# Mutations in a minibinder against a nucleotidyltransferase family protein

The binder covered a largely hydrophobic stretch of β-strands, bordered by a helix and charged loops, on a nucleotidyltransferase family protein from a Deltaproteobacteria bacterium. All structures and binding outcomes were computational predictions, and none was measured experimentally.

Target sequence: MRFMVIGGTFRDVAVRPASTRDIDVVLIDRKEIDPEAMAAEGFTRVAGSPHAWRYTSEGRTVDVEIAAVASSSEPAGPFSAAFKHGETRLVEGLRVSVPRIEDYVVLKLLAAAANRRRRARDLADVQGALEAFPERAATSLSIAGVRARLRDVYAVQGQRLKTLVALFRQVPRPARG

Starting binder, 74 residues: MKYALLDMDPDDPKSKLYMAALLYQSGENKVAIKILFFRLDKDGNPVFYNPDLKKKIKVSKEIKDVVKENVKKR

Structure prediction before any mutation:
Amino acid sequence: MRFMVIGGTFRDVAVRPASTRDIDVVLIDRKEIDPEAMAAEGFTRVAGSPHAWRYTSEGRTVDVEIAAVASSSEPAGPFSAAFKHGETRLVEGLRVSVPRIEDYVVLKLLAAAANRRRRARDLADVQGALEAFPERAATSLSIAGVRARLRDVYAVQGQRLKTLVALFRQVPRPARG
Amino acid sequence: MKYALLDMDPDDPKSKLYMAALLYQSGENKVAIKILFFRLDKDGNPVFYNPDLKKKIKVSKEIKDVVKENVKKR
């Protein structure tokens, strides 16, 4: 069974407190979420979002977004690039893919562009990544670095590239040094 | 039953409360996510609680082992 975790513990550095974090999972090999088991675990569906589940208890909220992948062998769309370049770990017989921080940032920008409702949260996650990897903020996570990765790895061109770069420019950079 | 740890970070740094999100196979080609809350005792072992944090709960050895192993990595 293969899946990719975009955030969470498989990253070396937590970007936000767990009680406010979205957990994004990409299911591979025709796996799907089990709605009865999710309900038994205390999740409810988020209205207007067929892939989102919410756990709420005692003032804590955990949102889980499950991107269903139709392919039996490959993640679809932009997740394919992140999966290809990610680190694969074997945990208790499960194959877990963890994207590189550069691909994490790209995926968050793509999500921010596609969904205005979650844009502020996705851009805050990008800011956390820059703060967690300050040496990369001047290199692979610079404006030029992210633009090049969007263009060269994700085949983003034209006005869409300009739009995504403009979103990334809105993210506050770490304090100078 | 096998669990993959998706997330395990402090829920509240002051209380040293942690939240773990665990992915598991709930059936043929089906998966679900379990949310668990725990604190570490003085020996570094996780002690799990119900969601209101008032009552300790028992969890399977598989869950304890996955959580304990990943606590050591941090």
């Amino acid at each position: 069974m293969r899946f990719m975790v975009i955030g969470g513990t498989f990253r070396d550095v937590a970007v936000r407190p767990a009680s406010t974090r979205d957990i994004d999972v990409v299911l591979i090999d025709r796996k799907e979420i089990d709605p009865e088991a999710m309900a038994a675990e205390g999740f409810t569906r988020v209205a207007g979002s067929p892939h989102a589940w919410r756990y709420t208890s005692e003032g804590r909220t955990v949102d889980v977004e499950i991107a269903a992948v139709a392919s039996s062998s490959e993640p679809a769309g932009p997740f394919s690039a992140a999966f290809k370049h990610g680190e694969t770990r074997l945990v208790e017989g499960l194959r877990v893919s963890v994207p590189r921080i550069e691909d994490y940032v790209v995926l968050k920008l793509l999500a921010a562009a596609a969904n205005r409702r979650r844009r502020a949260r996705d851009l805050a996650d990008v800011q956390g990544a820059l703060e967690a990897f300050p040496e990369r903020a001047a290199t692979s996570l610079s404006i030029a670095g992210v633009r090049a990765r969007l263009r060269d790895v994700y085949a983003v061109q034209g006005q869409r590239l300009k739009t995504l770069v403009a979103l990334f420019r809105q993210v506050p950079r770490p304090a100078r040094g | 039953m096998k669990y993959a740890l998706l997330d395990m970070d402090p829920d509240d740094p002051k209380s040293k409360l942690y939240m773990a999100a665990l992915l598991y196979q709930s059936g043929e080609n089906k998966v679900a996510i379990k949310i668990l809350f725990f604190r570490l005792d003085k020996d570094g072992n996780p002690v799990f609680y119900n969601p209101d944090l008032k009552k300790k709960i028992k969890v399977s050895k598989e869950i304890k082992d996955v959580v304990k192993e990943n606590v050591k990595k941090r």

Each design was made from, and compared with, the best binder so far, called the template. Throughout, mutated residues belong to the binder and the residues they touch belong to the target.

## Design 1: Lys2Gln, Ala4Val, Val66Ile

Lys2 lay against target Glu92 and Ala4 against Phe3, while Val66 had no steady contact. With these mutations introduced, the predicted verdict was essentially no change in binding. Val4 still met Phe3, and neither Gln2 nor Ile66 engaged the target, suggesting that the Lys2 contact mattered little. The template was kept.

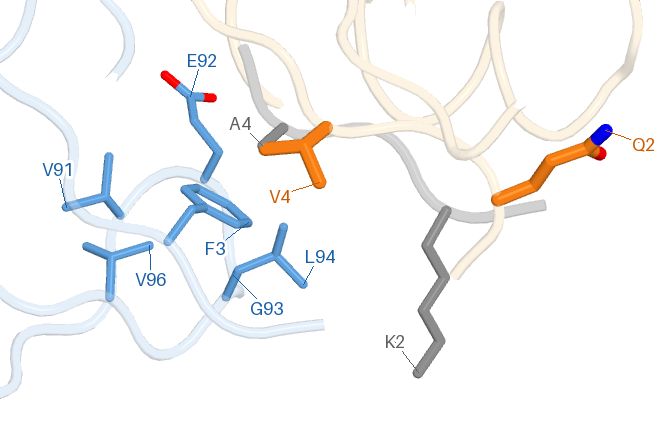
Ala4Val and Lys2Gln near target Phe3 and Glu92, with old side chains gray, new ones orange and target residues blue. Throughout, dashed lines are the polar contacts of just the one model drawn; the discussion ignores those that don't recur across predictions.

## Design 2: Leu5Asp, Leu6Lys, Asp11Val

Leu5 had no steady partner, Leu6 rested on target Phe3, Val5, Ile23 and Val25, and Asp11 formed a salt bridge with Arg60. The variant was about equal to the template in predicted binding. It adopted a different pose in which none of the new residues held the target, so the tie said little about the original contacts. It was not carried forward.

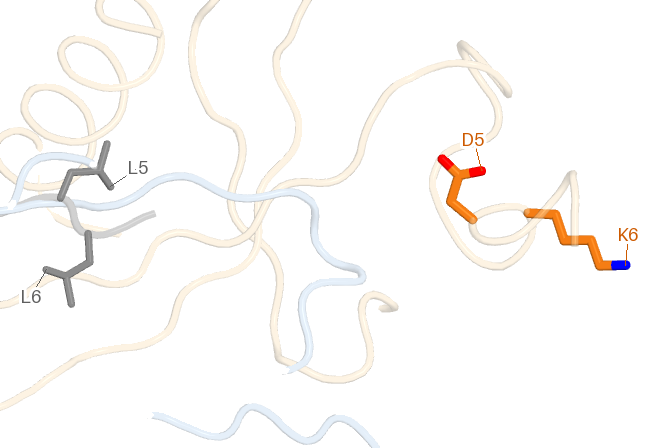
Leu6Lys and Leu5Asp, with the old binder laid onto the new pose and no target residue close enough to draw.

## Design 3: Asp7Ala, Asn50Thr, Lys73Asn

Asp7 touched target Gly8, whereas Asn50 and Lys73 had no steady contacts. Against the template, modelled binding was stronger. Ala7 settled on Ile23, Asn73 grazed Gly93 and Arg95, and Thr50 remained uninvolved. Binder Leu5 and Asn70 both reached target Leu94, although binder Asp9 came near the like-charged Glu92 and Asn29 lost its hydrogen bond to target Lys31. Removing a carboxylate beside a hydrophobic patch plausibly helped, but no mutation was isolated. This became the template.

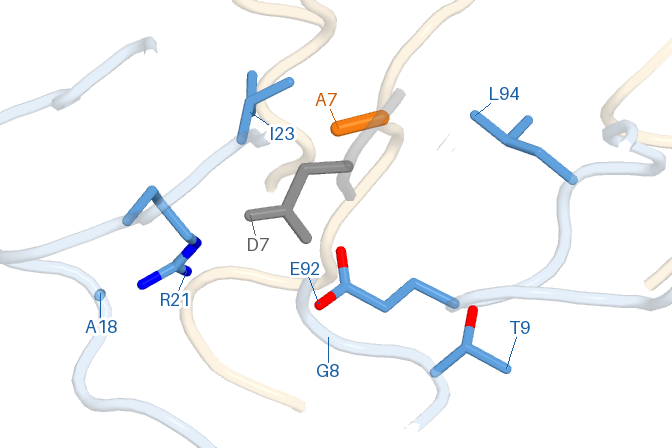
Asp7Ala near target Gly8, Arg21 and Ile23.

## Design 4: Leu6Ile, Asp9Ala, Met19Tyr

Leu6 contacted target Phe3, Ile23 and Val25, and Met19 contacted Val62. Asp9 paired with Arg21 but also sat close to Glu92. Relative to the template, the mutations strengthened the predicted association. Ile6 retained Phe3 and Ile23, Ala9 made no steady contact, and Tyr19 spanned Arg21 and Val62. Binder Asp11 gained a backbone hydrogen bond to target Arg21, and Asn73 bonded to the backbone of target Gly93. Relieved charge repulsion and the broader aromatic side chain may have outweighed the lost salt bridge and some lost hydrophobic contacts. All three mutations were carried forward.

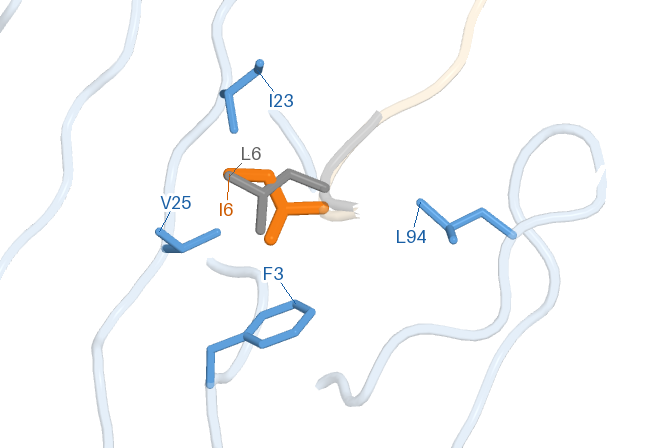
Leu6Ile beside target Phe3, Ile23 and Val25.

## Design 5: Ile6Tyr, Ala9Glu, Asn73Tyr

Ile6 lay on target Phe3 and Ile23, Ala9 had no steady partner, and Asn73 bonded to the Gly93 backbone. Once mutated, the binder was expected to bind worse. Tyr6 shifted to Leu94, Glu9 found no partner, and Tyr73 exchanged Gly93 for contact with Leu90 and a hydrogen bond to Arg95. Binder Asp11 and Tyr19 both lost target Arg21. The rings may have been too bulky to preserve the earlier fit, and the template stood.

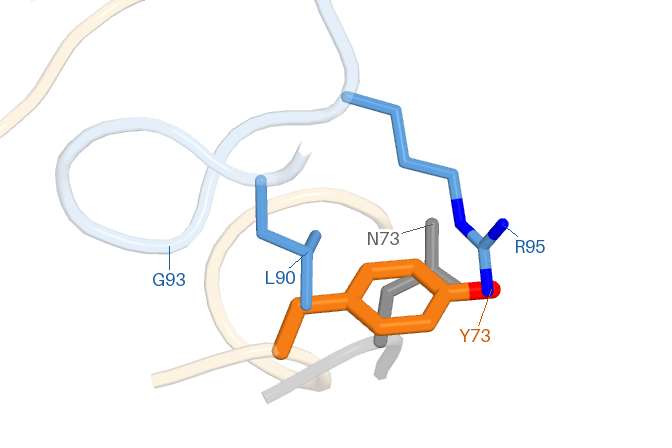
Asn73Tyr beside target Leu90, Gly93 and Arg95.

## Design 6: Pro10Asp, Ser26Gln, Lys30Val

Pro10 brushed target Arg21 and Glu92. Ser26 and Lys30 both touched Asp34, the serine through a hydrogen bond. What followed from the mutations was a large predicted impairment. The binder could not be placed reliably, so new contacts could not be read. Losing a short hydroxyl and a positive charge beside Asp34 was one possible cause. The template was retained.

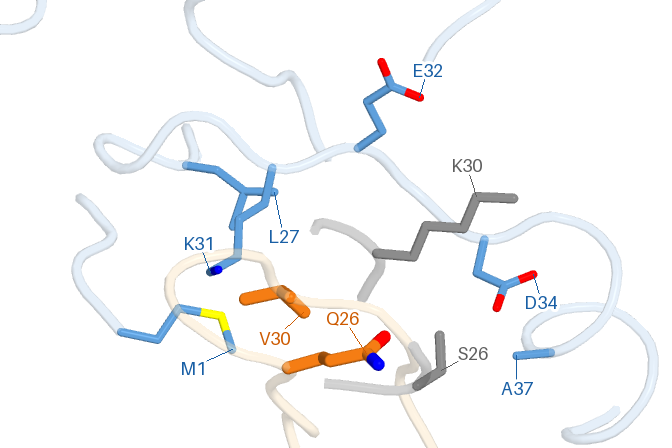
Lys30Val and Ser26Gln near target Glu32 and Asp34, with the variant laid onto the earlier pose.

## Design 7: Ala4Ile, Asn70Pro

Ala4 only just reached target Phe3, and Asn70, in the binder's helix, touched Leu94. With the pair introduced, the computed verdict was improvement. Ile4 covered Met1 and Phe3, and Pro70 lay against Gly93 and Leu94, although binder Ile6 lost target Ile23. Both mutations placed more nonpolar surface against hydrophobic target residues, which probably explained the gain, but their shares could not be separated. This became the template.

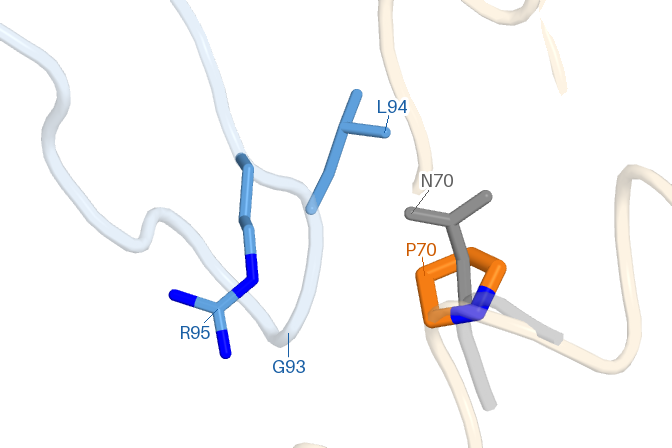
Asn70Pro beside target Gly93, Leu94 and Arg95.

## Design 8: Ile4Asn, Leu5Glu, Tyr19Pro

Ile4 contacted target Met1 and Phe3, Leu5 contacted Leu94, and Tyr19 contacted Arg21 and Val62. The variant was predicted to be a far weaker binder than the template. The pose shifted, leaving only glancing contacts from Asn4 to Met1, Glu5 to Phe3 and Pro19 to Val62. Binder Ile6 and Ala7 also lost their partners. Polar groups probably suited this hydrophobic surface poorly, and proline, lacking an amide hydrogen, may have disturbed its strand. The variant was discarded.

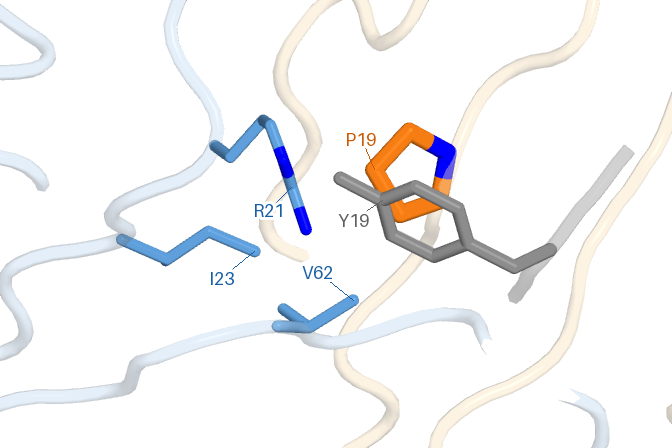
Tyr19Pro near target Arg21, Ile23 and Val62.

## Design 9: Ala9Leu, Asp52Pro

In the template, Ala9 lightly touched target Arg21 and Glu92, and Asp52 lay against the like-charged Glu58. By comparison, the variant's modelled binding was weaker. Leu9 merely grazed Ile23 and Glu92, Pro52 stayed on Glu58, and binder Leu53 lost target Arg60. Proline may have reshaped the loop, offsetting any relief of repulsion. Neither mutation was kept.

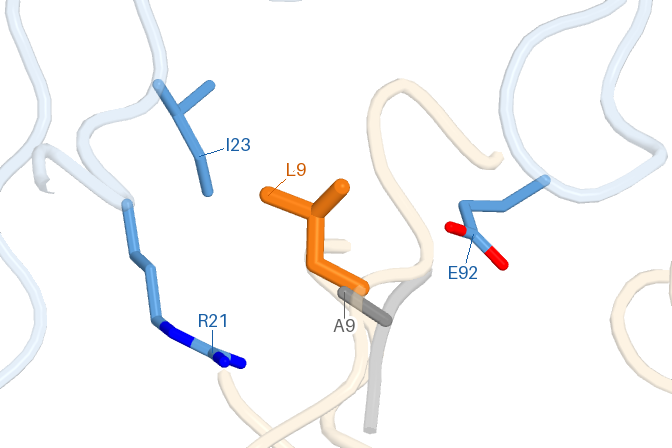
Ala9Leu near target Arg21, Ile23 and Glu92.

## Design 10: Ile6Pro, Asn73Leu, Arg74Asn

Ile6 rested on target Phe3, Asn73 touched Leu90 and bonded to the Gly93 backbone, and Arg74 formed a salt bridge with Glu92. The mutations greatly weakened the predicted association. Pro6 moved to Val91 and Glu92, while Leu73 and Asn74 disengaged. Binder Ile4 lost target Met1, and Leu5 and Ala7 lost their partners. A distorted first strand and the loss of polar anchors at the C-terminus could both have contributed. The template was unchanged.

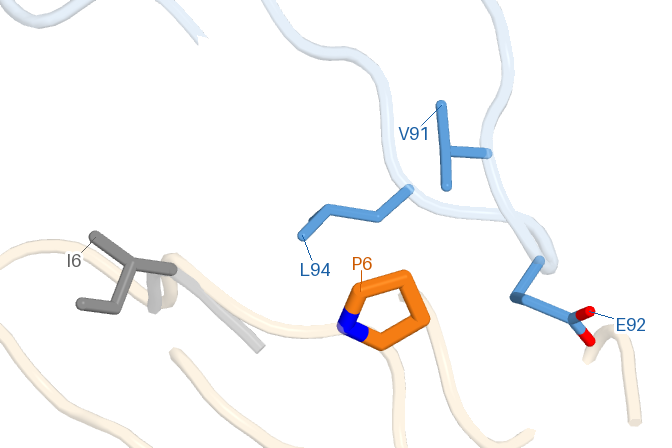
Ile6Pro near target Val91, Glu92 and Leu94, with the old binder laid onto the new pose.

## Design 11: Ala7Leu, Met8His

Ala7 sat on target Ile23, and Met8 skimmed Glu92 and Leu94. With both replaced, the binder was expected to bind worse. Leu7 still met Ile23 without gaining a partner, and His8 only brushed Glu92. These small differences did not clearly explain the decline, and the template was kept.

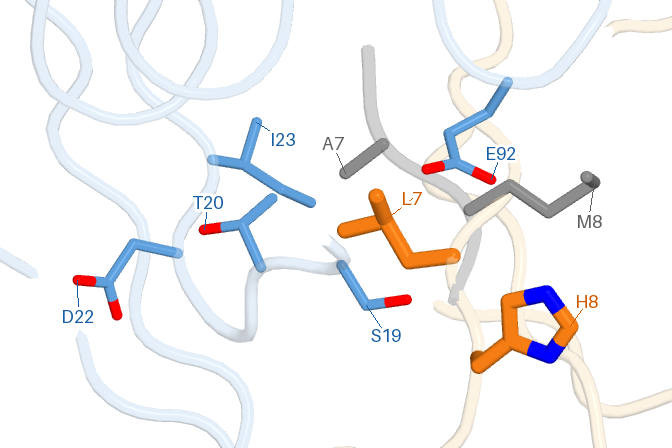
Ala7Leu and Met8His near target Ile23 and Glu92, with the old binder laid onto the new pose.

## Design 12: Ala9Glu, Asp52Lys

Ala9 was in marginal contact with target Arg21 and Glu92, and Asp52 adjoined Glu58. The computed consequence of these mutations was impaired binding. Glu9 grazed Ser19 and Arg21, and Lys52 touched Glu58, but neither formed a salt bridge. The contacts offered no clear cause, although an acid at position 9, near Glu92, had also featured in the weaker Design 5. The variant was set aside.

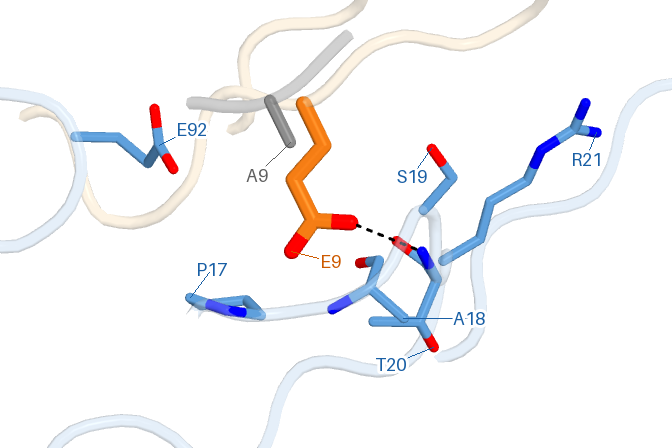
Ala9Glu near target Ser19, Arg21 and Glu92.

## Design 13: Ile4Leu, Leu23Tyr, Arg74Lys

Ile4 touched target Met1 and Phe3, Leu23 touched Met1 and Leu27, and Arg74 paired with Glu92. With these mutations introduced, the predicted verdict was severe impairment. Leu4 and Tyr23 kept the same partners, but Lys74 did not hold Glu92. Binder Asn73 lost target Gly93, and Val31 lost target Met1. Positive charge alone may not have replaced arginine's longer reach and guanidinium group, though the other mutations could have contributed. None was retained.

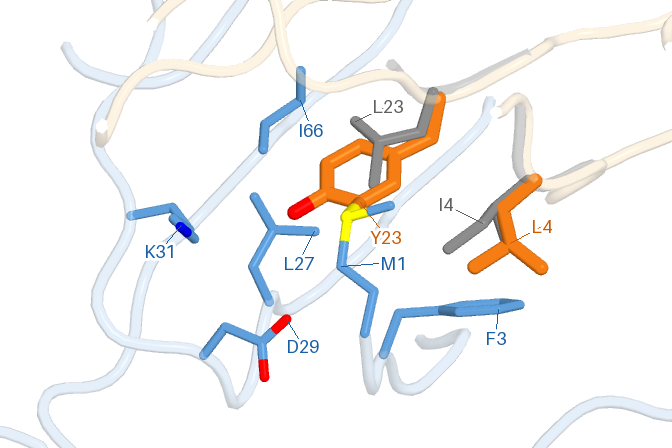
Leu23Tyr and Ile4Leu near target Met1, Phe3 and Leu27.

## Design 14: Asn29Gln, Val31Met, Ile33Thr

Asn29 formed a backbone hydrogen bond with target Glu32. Val31 bonded likewise to Glu32 and Asp34 while touching Met1, Lys31 and Ile33, and binder Ile33 contacted Met38, Phe43 and Ile66. The variant was scarcely different from the template in predicted binding. Gln29 added Lys31, Met31 traded target Ile33 for Leu27, and Thr33 lost Ile66. The backbone bonds to Glu32 and Asp34 survived, which probably explained the tolerance. The template stayed.

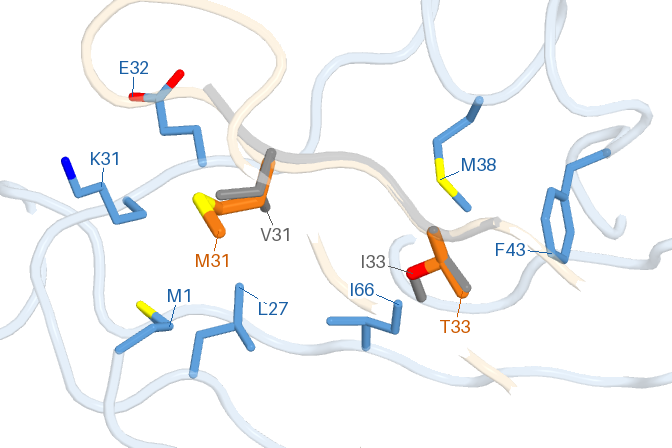
Val31Met and Ile33Thr near target Met1, Leu27, Met38 and Phe43.

## Design 15: Ala32Phe, Lys34Tyr, Pro51Ala

Ala32 lay against target Ala37 and Met38, Lys34 formed a salt bridge with Glu41, and Pro51 touched Ser57 and made a backbone hydrogen bond to Arg60. Against the template, modelled binding was far weaker, and no dependable pose emerged. Phenylalanine may have crowded the target helix, and tyrosine could not preserve the charge pair, but neither cause was isolated. The variant was dropped.

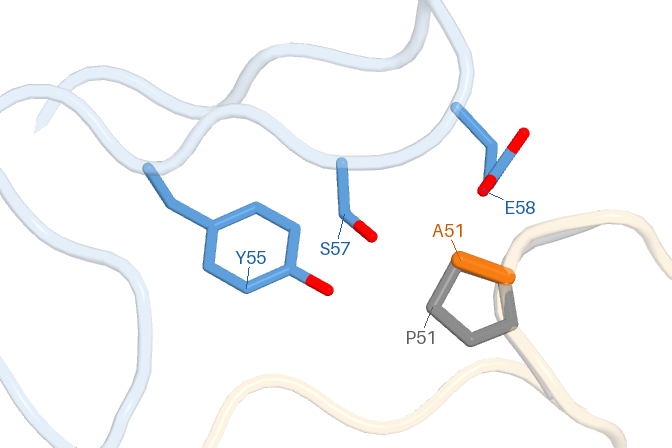
Pro51Ala near target Tyr55, Ser57 and Glu58, with the variant laid onto the earlier pose.

## Design 16: Ile35Leu, Arg74Tyr

Ile35 contacted target Phe43, Tyr55 and Val62, and Arg74 paired with Glu92. Relative to the template, the mutations sharply weakened the predicted association. Leu35 kept the same partners, whereas Tyr74 replaced the salt bridge with a hydrogen bond to the Glu92 backbone. Binder Pro70 and Asn73 lost their packing against target Gly93, and Pro51 lost Ser57. As in Designs 10 and 13, removing arginine apparently loosened the C-terminus. The template was retained.

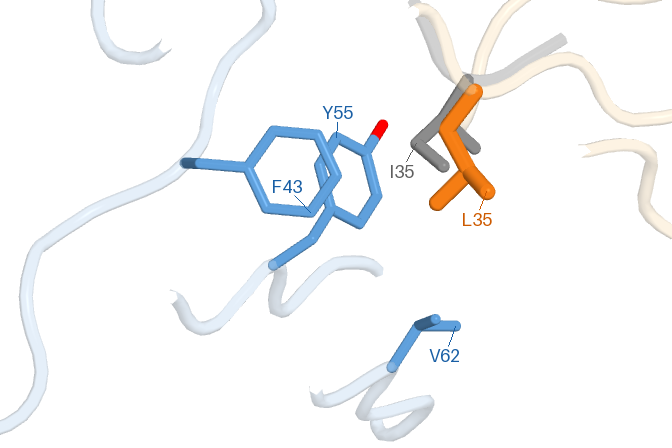
Ile35Leu beside target Phe43, Tyr55 and Val62.

## The final binder and the target's preferences

Design 7 was the best overall, with a confidently modelled interface and far stronger predicted binding than the start. It carried Ala4Ile, Leu6Ile, Asp7Ala, Asp9Ala, Met19Tyr, Asn50Thr, Asn70Pro and Lys73Asn.

Final sequence: MKYILIAMAPDDPKSKLYYAALLYQSGENKVAIKILFFRLDKDGNPVFYTPDLKKKIKVSKEIKDVVKEPVKNR

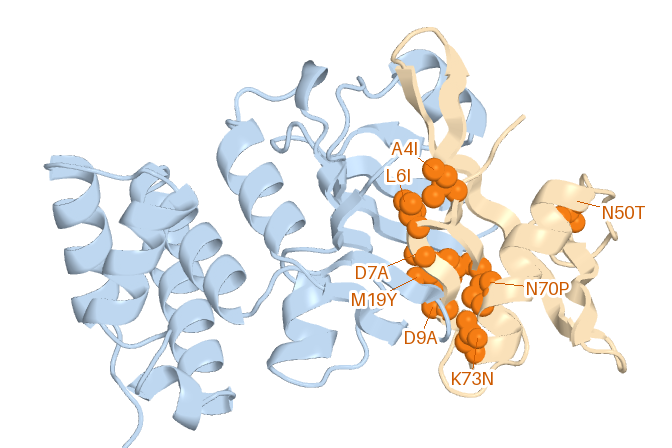
The final complex, with the target pale blue, the binder pale orange and side chains differing from the start as orange spheres.

Because mutations came in groups, preferences at single positions remained inferences. The predictions favored an aliphatic first strand, with binder Ile4, Leu5, Ile6 and a small Ala7 covering target Met1, Phe3, Leu94 and Ile23. They also favored alanine at position 9 and Tyr19 across target Arg21 and Val62. The C-terminus fared best with Pro70 on target Gly93 and Leu94, Asn73 bonded to the Gly93 backbone, and Arg74 paired with Glu92.

The binder's third strand supplied backbone pairing with target Glu32 and Asp34, along with hydrophobic side chains (Ile33, Ile35 and Phe37) over target Met38, Phe43 and Tyr55. Positions 29, 31 and 33 tolerated moderate change. The best model also kept binder Ser26 and Lys30 at target Asp34, Tyr24 and Lys34 at Glu41, and Asp11 at Arg60.

The predictions disfavored designs that replaced Arg74, put proline in the binder's strands, enlarged Ala7, Ala9 or Ala32, or stripped the polar partners from target Asp34 and Glu41. Removing the apparent charge clash between binder Asp52 and target Glu58 brought no predicted benefit in either design that included it.